# Minibinder mutants against the CobW C-terminal domain

The target is the CobW C-terminal domain of human zinc-regulated GTPase metalloprotein activator 1B.

Target sequence: IVTITFEVPGNAKEEHLNMFIQNLLWEKNVRNKDNHCMEVIRLKGLVSIKDKSQQVIVQGVHELYDLEETPVSWKDDTERTNRLVLLGRNLDKDILKQLFIATV

Starting binder: RSYWKNLSDEMFDELVDIFLNIPISEYDDNDENDGFRIERDIMKKYGVEDLDDFVEFFKRFKEAWRERIRRER

Predicted complex (target, then binder):
């Protein structure tokens, strides 16, 4: 069991973000370099969704996840940064980060 | 052995609330810390240490969370 954390600047497109999460949690077909299925057990993140001013919390446990807008706004004068923390089996940080980057 | 299995549904629901409300700033990953260290420390306190315990603990967590969402609509 491993934990990975990564940060990606930019704003995620909500539809693409949902597809990213669903592919990880529901499809179980995202594989690492050794062709082993990555299994995400726990997910938590702070994300910036395109066209939203509020910070959004992503939480996931097994196949259940939720996106919740928080009352905290992103600051106008700084680049927004998305941060995700994942716990699971066979996780590859570089692959997961690249998959998330595709949502931005 | 596994203290978390003996928790009442009410006490377990309190753990769920705690985990859902941990600020994202507490999930820092660096040379000294695992990114889930706070959750791991709490889970270790309740006897969750091996892979099977993690999977089962979070399955119970999922069901409690699903029930919480259902109550709130």
């Amino acid at each position: 069991i491993v934990t990975i954390t990564f940060e990606v600047p930019g704003n995620a497109k909500e539809e693409h973000l949902n597809m990213f999460i669903q592919n990880l949690l529901w499809e179980k077909n995202v594989r690492n370099k050794d062709n082993h299925c990555m299994e995400v057990i726990r997910l938590k993140g702070l994300v910036s969704i395109k066209d939203k001013s509020q910070q959004v919390i992503v939480q996931g446990v097994h196949e259940l996840y939720d996106l919740e807008e928080t009352p905290v706004s992103w600051k106008d004068d700084t680049e927004r940064t998305n941060r995700l923390v994942l716990l699971g089996r066979n996780l590859d940080k570089d692959i997961l980060k690249q998959l998330f980057i595709a949502t931005v | 052995r596994s203290y978390w299995k003996n928790l009442s549904d009410e006490m377990f629901d309190e753990l769920v609330d705690i985990f859902l409300n941990i600020p994202i700033s507490e999930y820092d990953d660096n040379d000294e810390n695992d990114g889930f260290r706070i959750e791991r420390d709490i889970m270790k306190k309740y006897g969750v240490e091996d892979l099977d315990d993690f999977v089962e603990f979070f399955k119970r967590f999922k069901e409690a969370w699903r029930e919480r969402i259902r109550r709130e609509r």

All structures and effects described here are predictions from a structural model, plausible but not verified by measurement.

## The binder's central loop and its neighbours

The first mutant is D34G+K44R. Binder D34, in the central loop, grazes target T3, while binder K44, in helix 2, has no lasting contact. With both swapped in, the design is predicted to bind much like the start, which remains the running best. G34 makes backbone hydrogen bonds to target T3 and T5, but binder R40 loses its bond to T3, perhaps cancelling the gain.

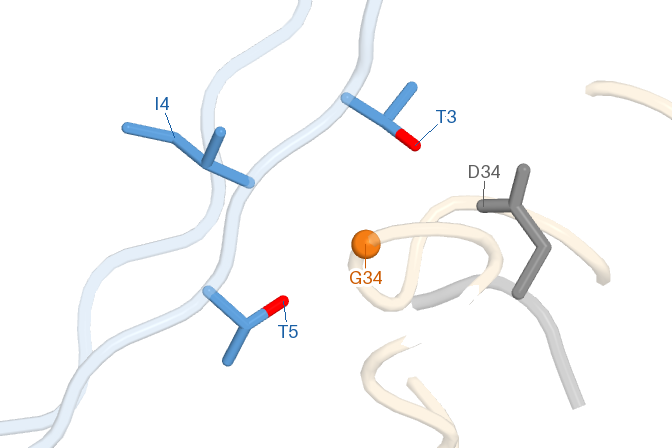
D34G beside target T3, I4 and T5, with the old binder laid onto the new pose (old side chain gray, new residue orange, target blue). Each close-up shows one of several predicted models, with close polar atoms joined by dashes; a bond that most other predictions lack is treated as absent in the text.

I22N+R40F changes loop residue I22, which has a backbone hydrogen bond to target K44, and R40 in helix 2, which bonds to target T3. The pair roughly matches the running best in predicted binding and is not kept. N22 retains the backbone bond, and F40 packs against target L87, apparently an even trade for the polar contact.

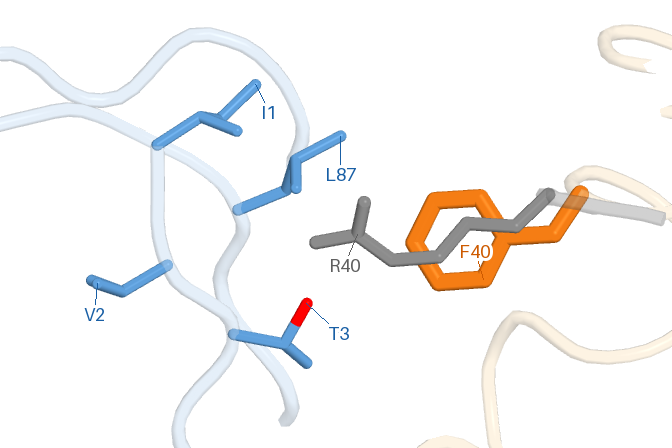
R40F with target I1, V2, T3 and L87.

In I24E+Y27V+D34T+F58W, the old loop residues touch target K44, G45 and L46 (I24), K44 (Y27) and, faintly, T3 (D34). F58, in helix 3, rests on target I41, R42 and V61. Predicted affinity turns out far lower. No reliable pose emerges, so disrupted nonpolar packing is only a possible cause.

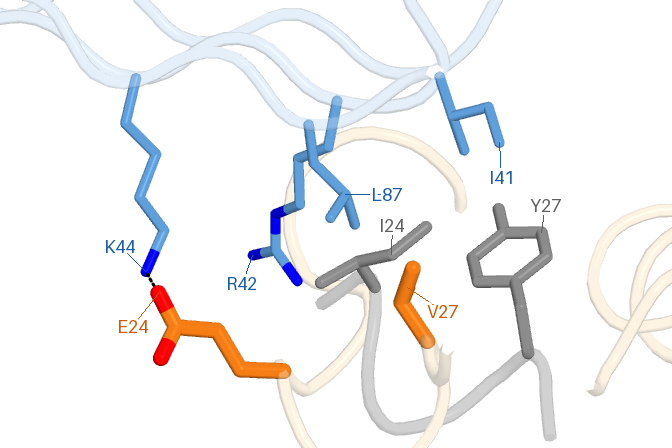
I24E and Y27V with target I41, R42, K44 and L87, the old binder overlaid on the new pose.

F36S+L51V shrinks loop residue F36, which lies against target R42, V85, L86 and L87, and L51 in helix 3, which meets target I1 and R89. Computed affinity is greatly diminished, and the binder cannot be placed with confidence. Losing the ring from a largely nonpolar strand surface is a likely cause, though F36S is not tested alone.

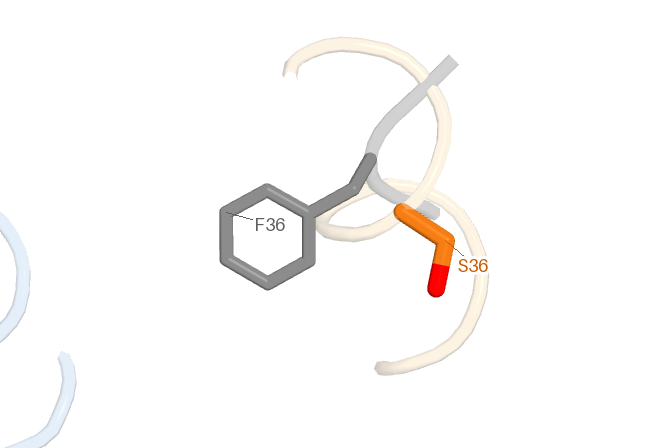
F36S, with the old binder overlaid on the new pose.

## Helix 3 and the loop along the target's first strand

L51D+F54I alters two helix 3 residues that both touch target I1, with L51 also reaching target R89. The mutant shows enhanced binding in the model and becomes the running best. Both new side chains still pack against I1, and D51 adds a hydrogen bond to its backbone. A carboxylate may suit this chain end better than leucine does, although I54 could also contribute.

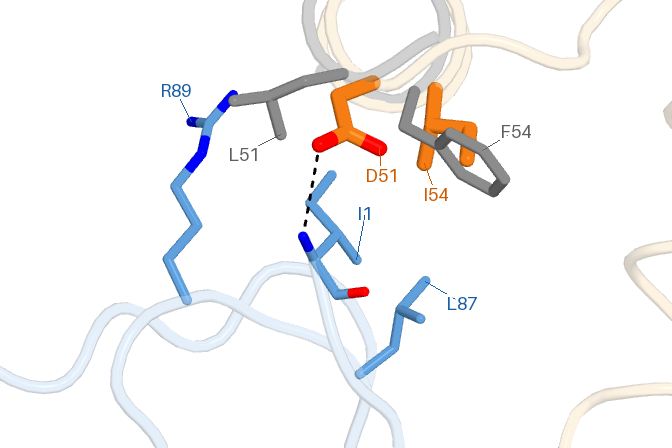
L51D and F54I with target I1, L87 and R89.

D34T+F36D+K59N+K62Y replaces D34, now hydrogen-bonded to target T3, and the F36 ring. In helix 3, K59 contacts target H62, while K62 pairs with target E63 and lies against L64. With these swaps, the design ends up a far weaker predicted binder, without a dependable pose. A charge in the nonpolar site of F36 and the loss of a salt bridge are both plausible reasons.

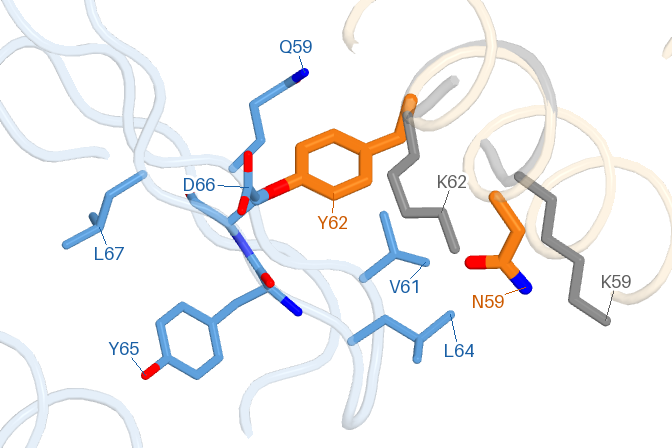
K62Y and K59N with target Q59, V61, L64, Y65, D66 and L67, the old binder overlaid on the new pose.

F19M+N33Y+D34G changes F19 in helix 1, which skims target R42, K44 and Q59, along with the unengaged loop residue N33 and the T3-bonded D34. The set is predicted to perform about as well as the running best and is dropped. M19 gains a backbone hydrogen bond to target K44 as binder I22 loses one, and Y33 and G34 only brush the target. Contacts seem merely redistributed.

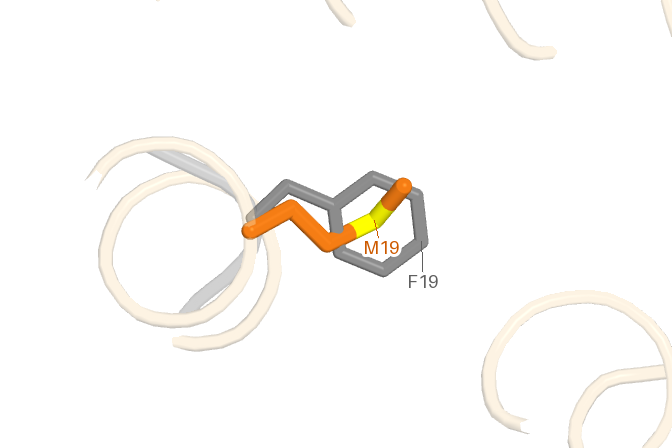
Close-up of F19M in the binder.

D34H+F36V+R66K revisits D34 and F36 on the target's strands and replaces R66 in helix 3, which forms a salt bridge with target E63. Modelled affinity comes out slightly lower. V36 holds no stable contact, and H34 and K66 make only glancing ones. The penalty is mild for such losses, perhaps because valine stays nonpolar and binder F19 gains backbone bonds to target R42 and K44.

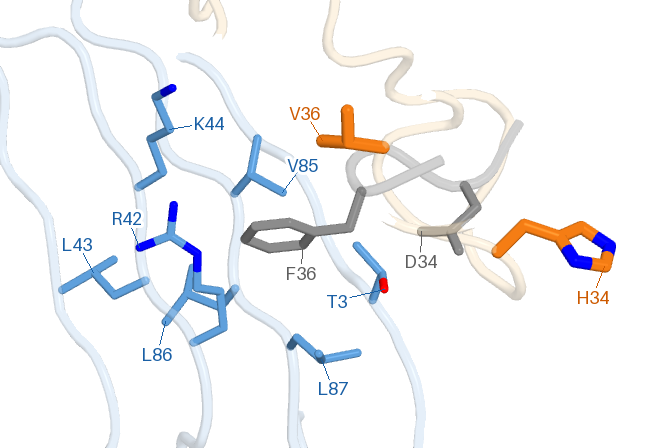
F36V and D34H with target T3, R42, L43, K44, V85, L86 and L87.

D34G+I69L changes the aspartate bonded to target T3 and a helix 3 isoleucine that hardly reaches target L64. Predicted affinity is essentially retained, and the running best stands. G34 forms a backbone bond to target T5 and L69 settles against L64, but binder I24 and F36 lose some packing, which may offset this.

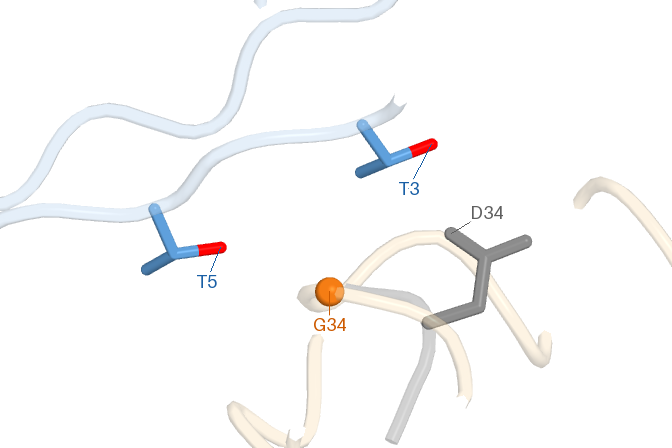
D34G with target T3 and T5.

F19M+N33Y+I69L recombines earlier mutations at positions with faint contacts (F19, I69) or no steady ones (N33). Computed binding is slightly enhanced, and all three are carried forward. L69 packs against target L64, while M19 remains marginal and Y33 unengaged. The leucine's nonpolar fit may help, but it brings no clear gain alongside D34G, so the credit belongs to the combination.

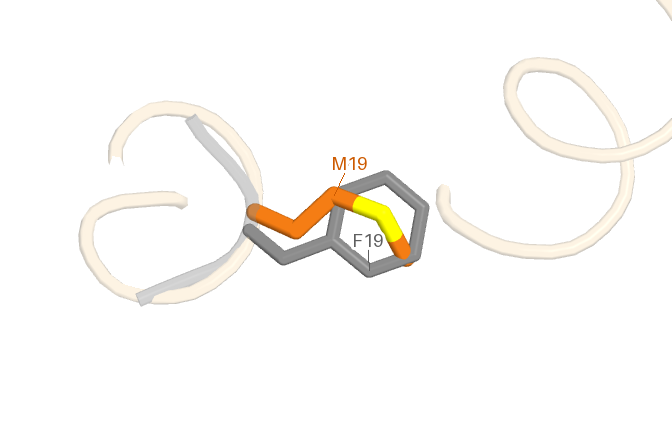
The binder's F19M site.

## The surfaces around target L87 and H62

R40L+V55H+F58T replaces R40, bonded to target T3; V55 in helix 3, which has a backbone bond to target H62; and F58, on target I41, R42 and V61. Swapping these in gives a weaker predicted binder. L40 meets target L87, H55 bonds to target E39, and T58 bonds to H62 but no longer covers R42 or V61. The new polar contacts probably fail to make up for the ring and for a lost salt bridge between binder D28 and target R83.

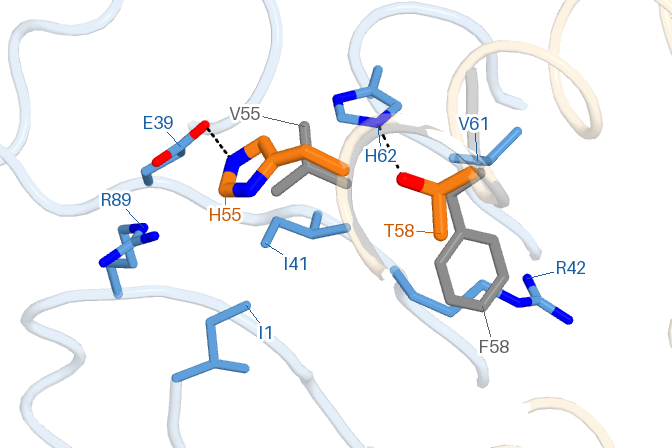
F58T and V55H with target I1, E39, I41, R42, V61, H62 and R89.

In R1S+D34G+R40Y+K59E, the binder's R1 has no steady partner, D34 and R40 bond to target T3, and K59 leans on target H62. The set is predicted to outperform the running best and replaces it. Y40 packs against target L87, G34 and Y33 make backbone bonds to T3, and E59 keeps the H62 packing while adding a backbone bond. S1 stays free. Backbone pairing and aromatic packing may work together, since earlier mutants with G34 or a ring at position 40 only draw level.

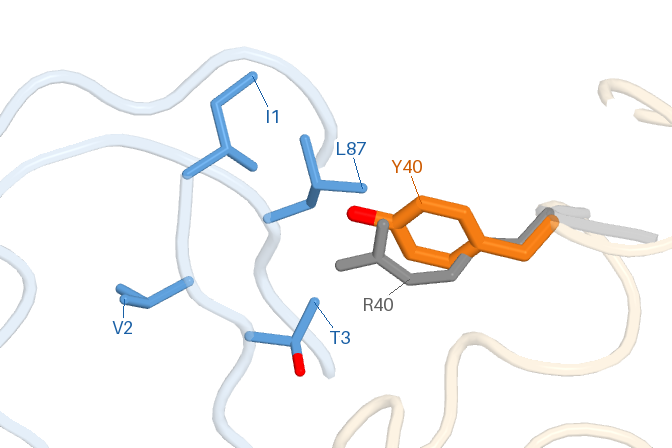
R40Y with target I1, V2, T3 and L87.

## The target's K44 strand and the turn around E63

L20Q+I22D+D29W+G35M alters L20 in helix 1 and I22, both backbone-bonded to target K44, with L20 also bonded to target Q59. In the loop, D29 touches target T5 and G35 grazes target V85. Expected affinity turns out lower. D22 forms a salt bridge with K44, and W29 and M35 both pack against V85, but Q20 disengages and binder I24 leaves target G45 and L46. The added bulk may shift the loop from its seat.

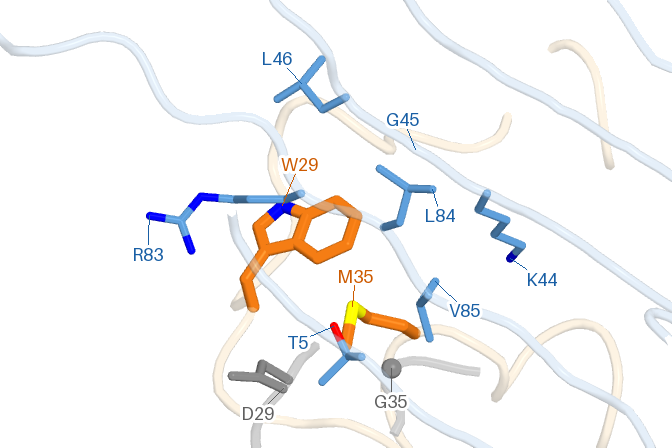
D29W and G35M with target T5, K44, G45, L46, R83, L84 and V85, the old binder overlaid on the new pose.

I24D+K62P+W65F changes I24, on target K44 to L46; K62, paired with target E63; and W65 in helix 3, which spans target Q59 to V61 and L64 to D66. Predicted affinity is sharply diminished. D24 pairs with target R83, but P62 loses the E63 bridge and F65 covers only Q59, L64 and Y65. Reduced packing and a helix strained by proline are both likely contributors.

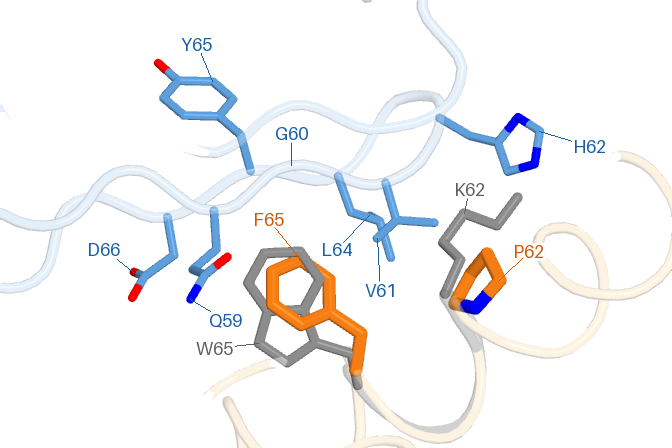
W65F and K62P with target Q59, G60, V61, H62, L64, Y65 and D66.

Y27F+F58V+F61W+R73W replaces Y27, on target K44, R83 and V85; F58 and F61, which share target V61; and the terminal R73, paired with target D66. This mutant's modelled binding is much reduced. F27 leaves V85, V58 loses target R42 and V61, and W73 finds no partner. W61 reaches both R42 and V61, but apparently cannot compensate for these losses.

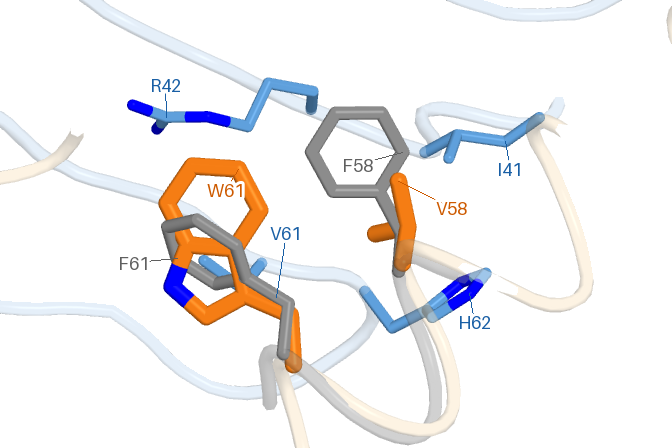
F58V and F61W with target I41, R42, V61 and H62.

D17E+F36Y+Y40R+K62A changes the unengaged D17 in helix 1, the F36 and Y40 rings that share target L87, and K62, on target V61, E63 and L64. With these in place, the design ends up a weaker predicted binder. Y36 keeps its packing and bonds to the backbone of target R42 and V85, but E17 and R40 make no lasting contact, and A62 touches only V61. Binder R66 also loses target E63, so the missing salt bridges and Y40 packing probably outweigh the new bonds.

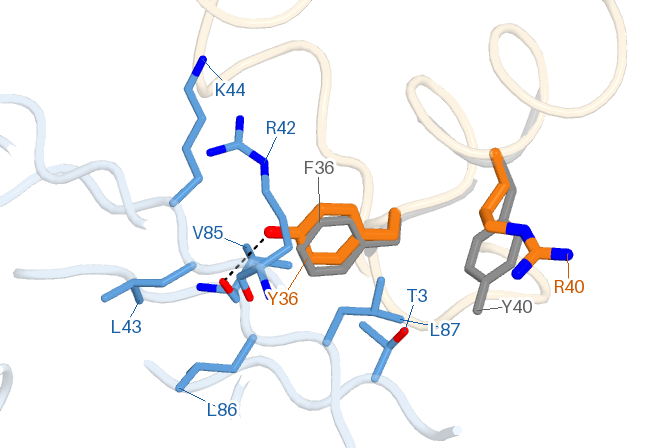
F36Y and Y40R with target T3, R42, L43, K44, V85, L86 and L87.

## The whole interface

The overall best design carries R1S+F19M+N33Y+D34G+R40Y+L51D+F54I+K59E+I69L. Its interface is confidently modelled, and it is predicted to bind far better than the start.

Final binder: SSYWKNLSDEMFDELVDIMLNIPISEYDDNDEYGGFRIEYDIMKKYGVEDDDDIVEFFERFKEAWRERLRRER

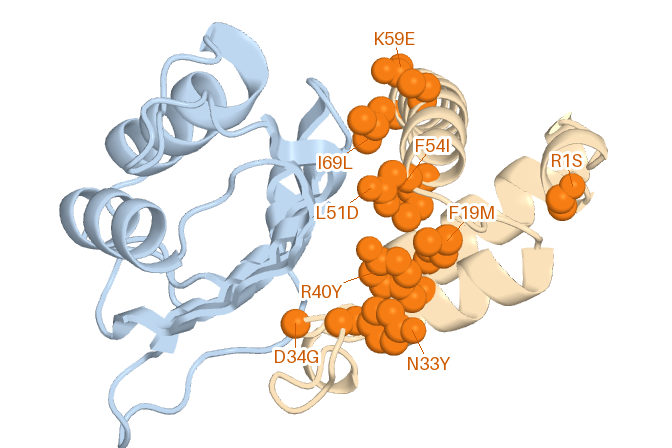
The final complex, with the target pale blue, the binder pale orange and side chains that differ from the start as orange spheres.

Because every mutant combines mutations, preferences at single positions are inferences. The predictions favor large nonpolar binder side chains across the target's strands: I24 and Y27 around target K44, F36 on target R42 and V85 to L87, F58 on target I41, R42 and V61, and W65 across the target's Q59 to D66 hairpin. At the edges, they favor D51 with I54 at target I1, and G34 at target T3 together with Y40 on L87. They also favor keeping the positive K62 and R66 beside target E63.

The predictions disfavor sets that shrink the binder's rings at 36, 58 or 65, put an acid at 24 or 36, replace K62, or crowd the loop at 29 and 35. In these models, new polar contacts generally do not repay the loss of that central packing.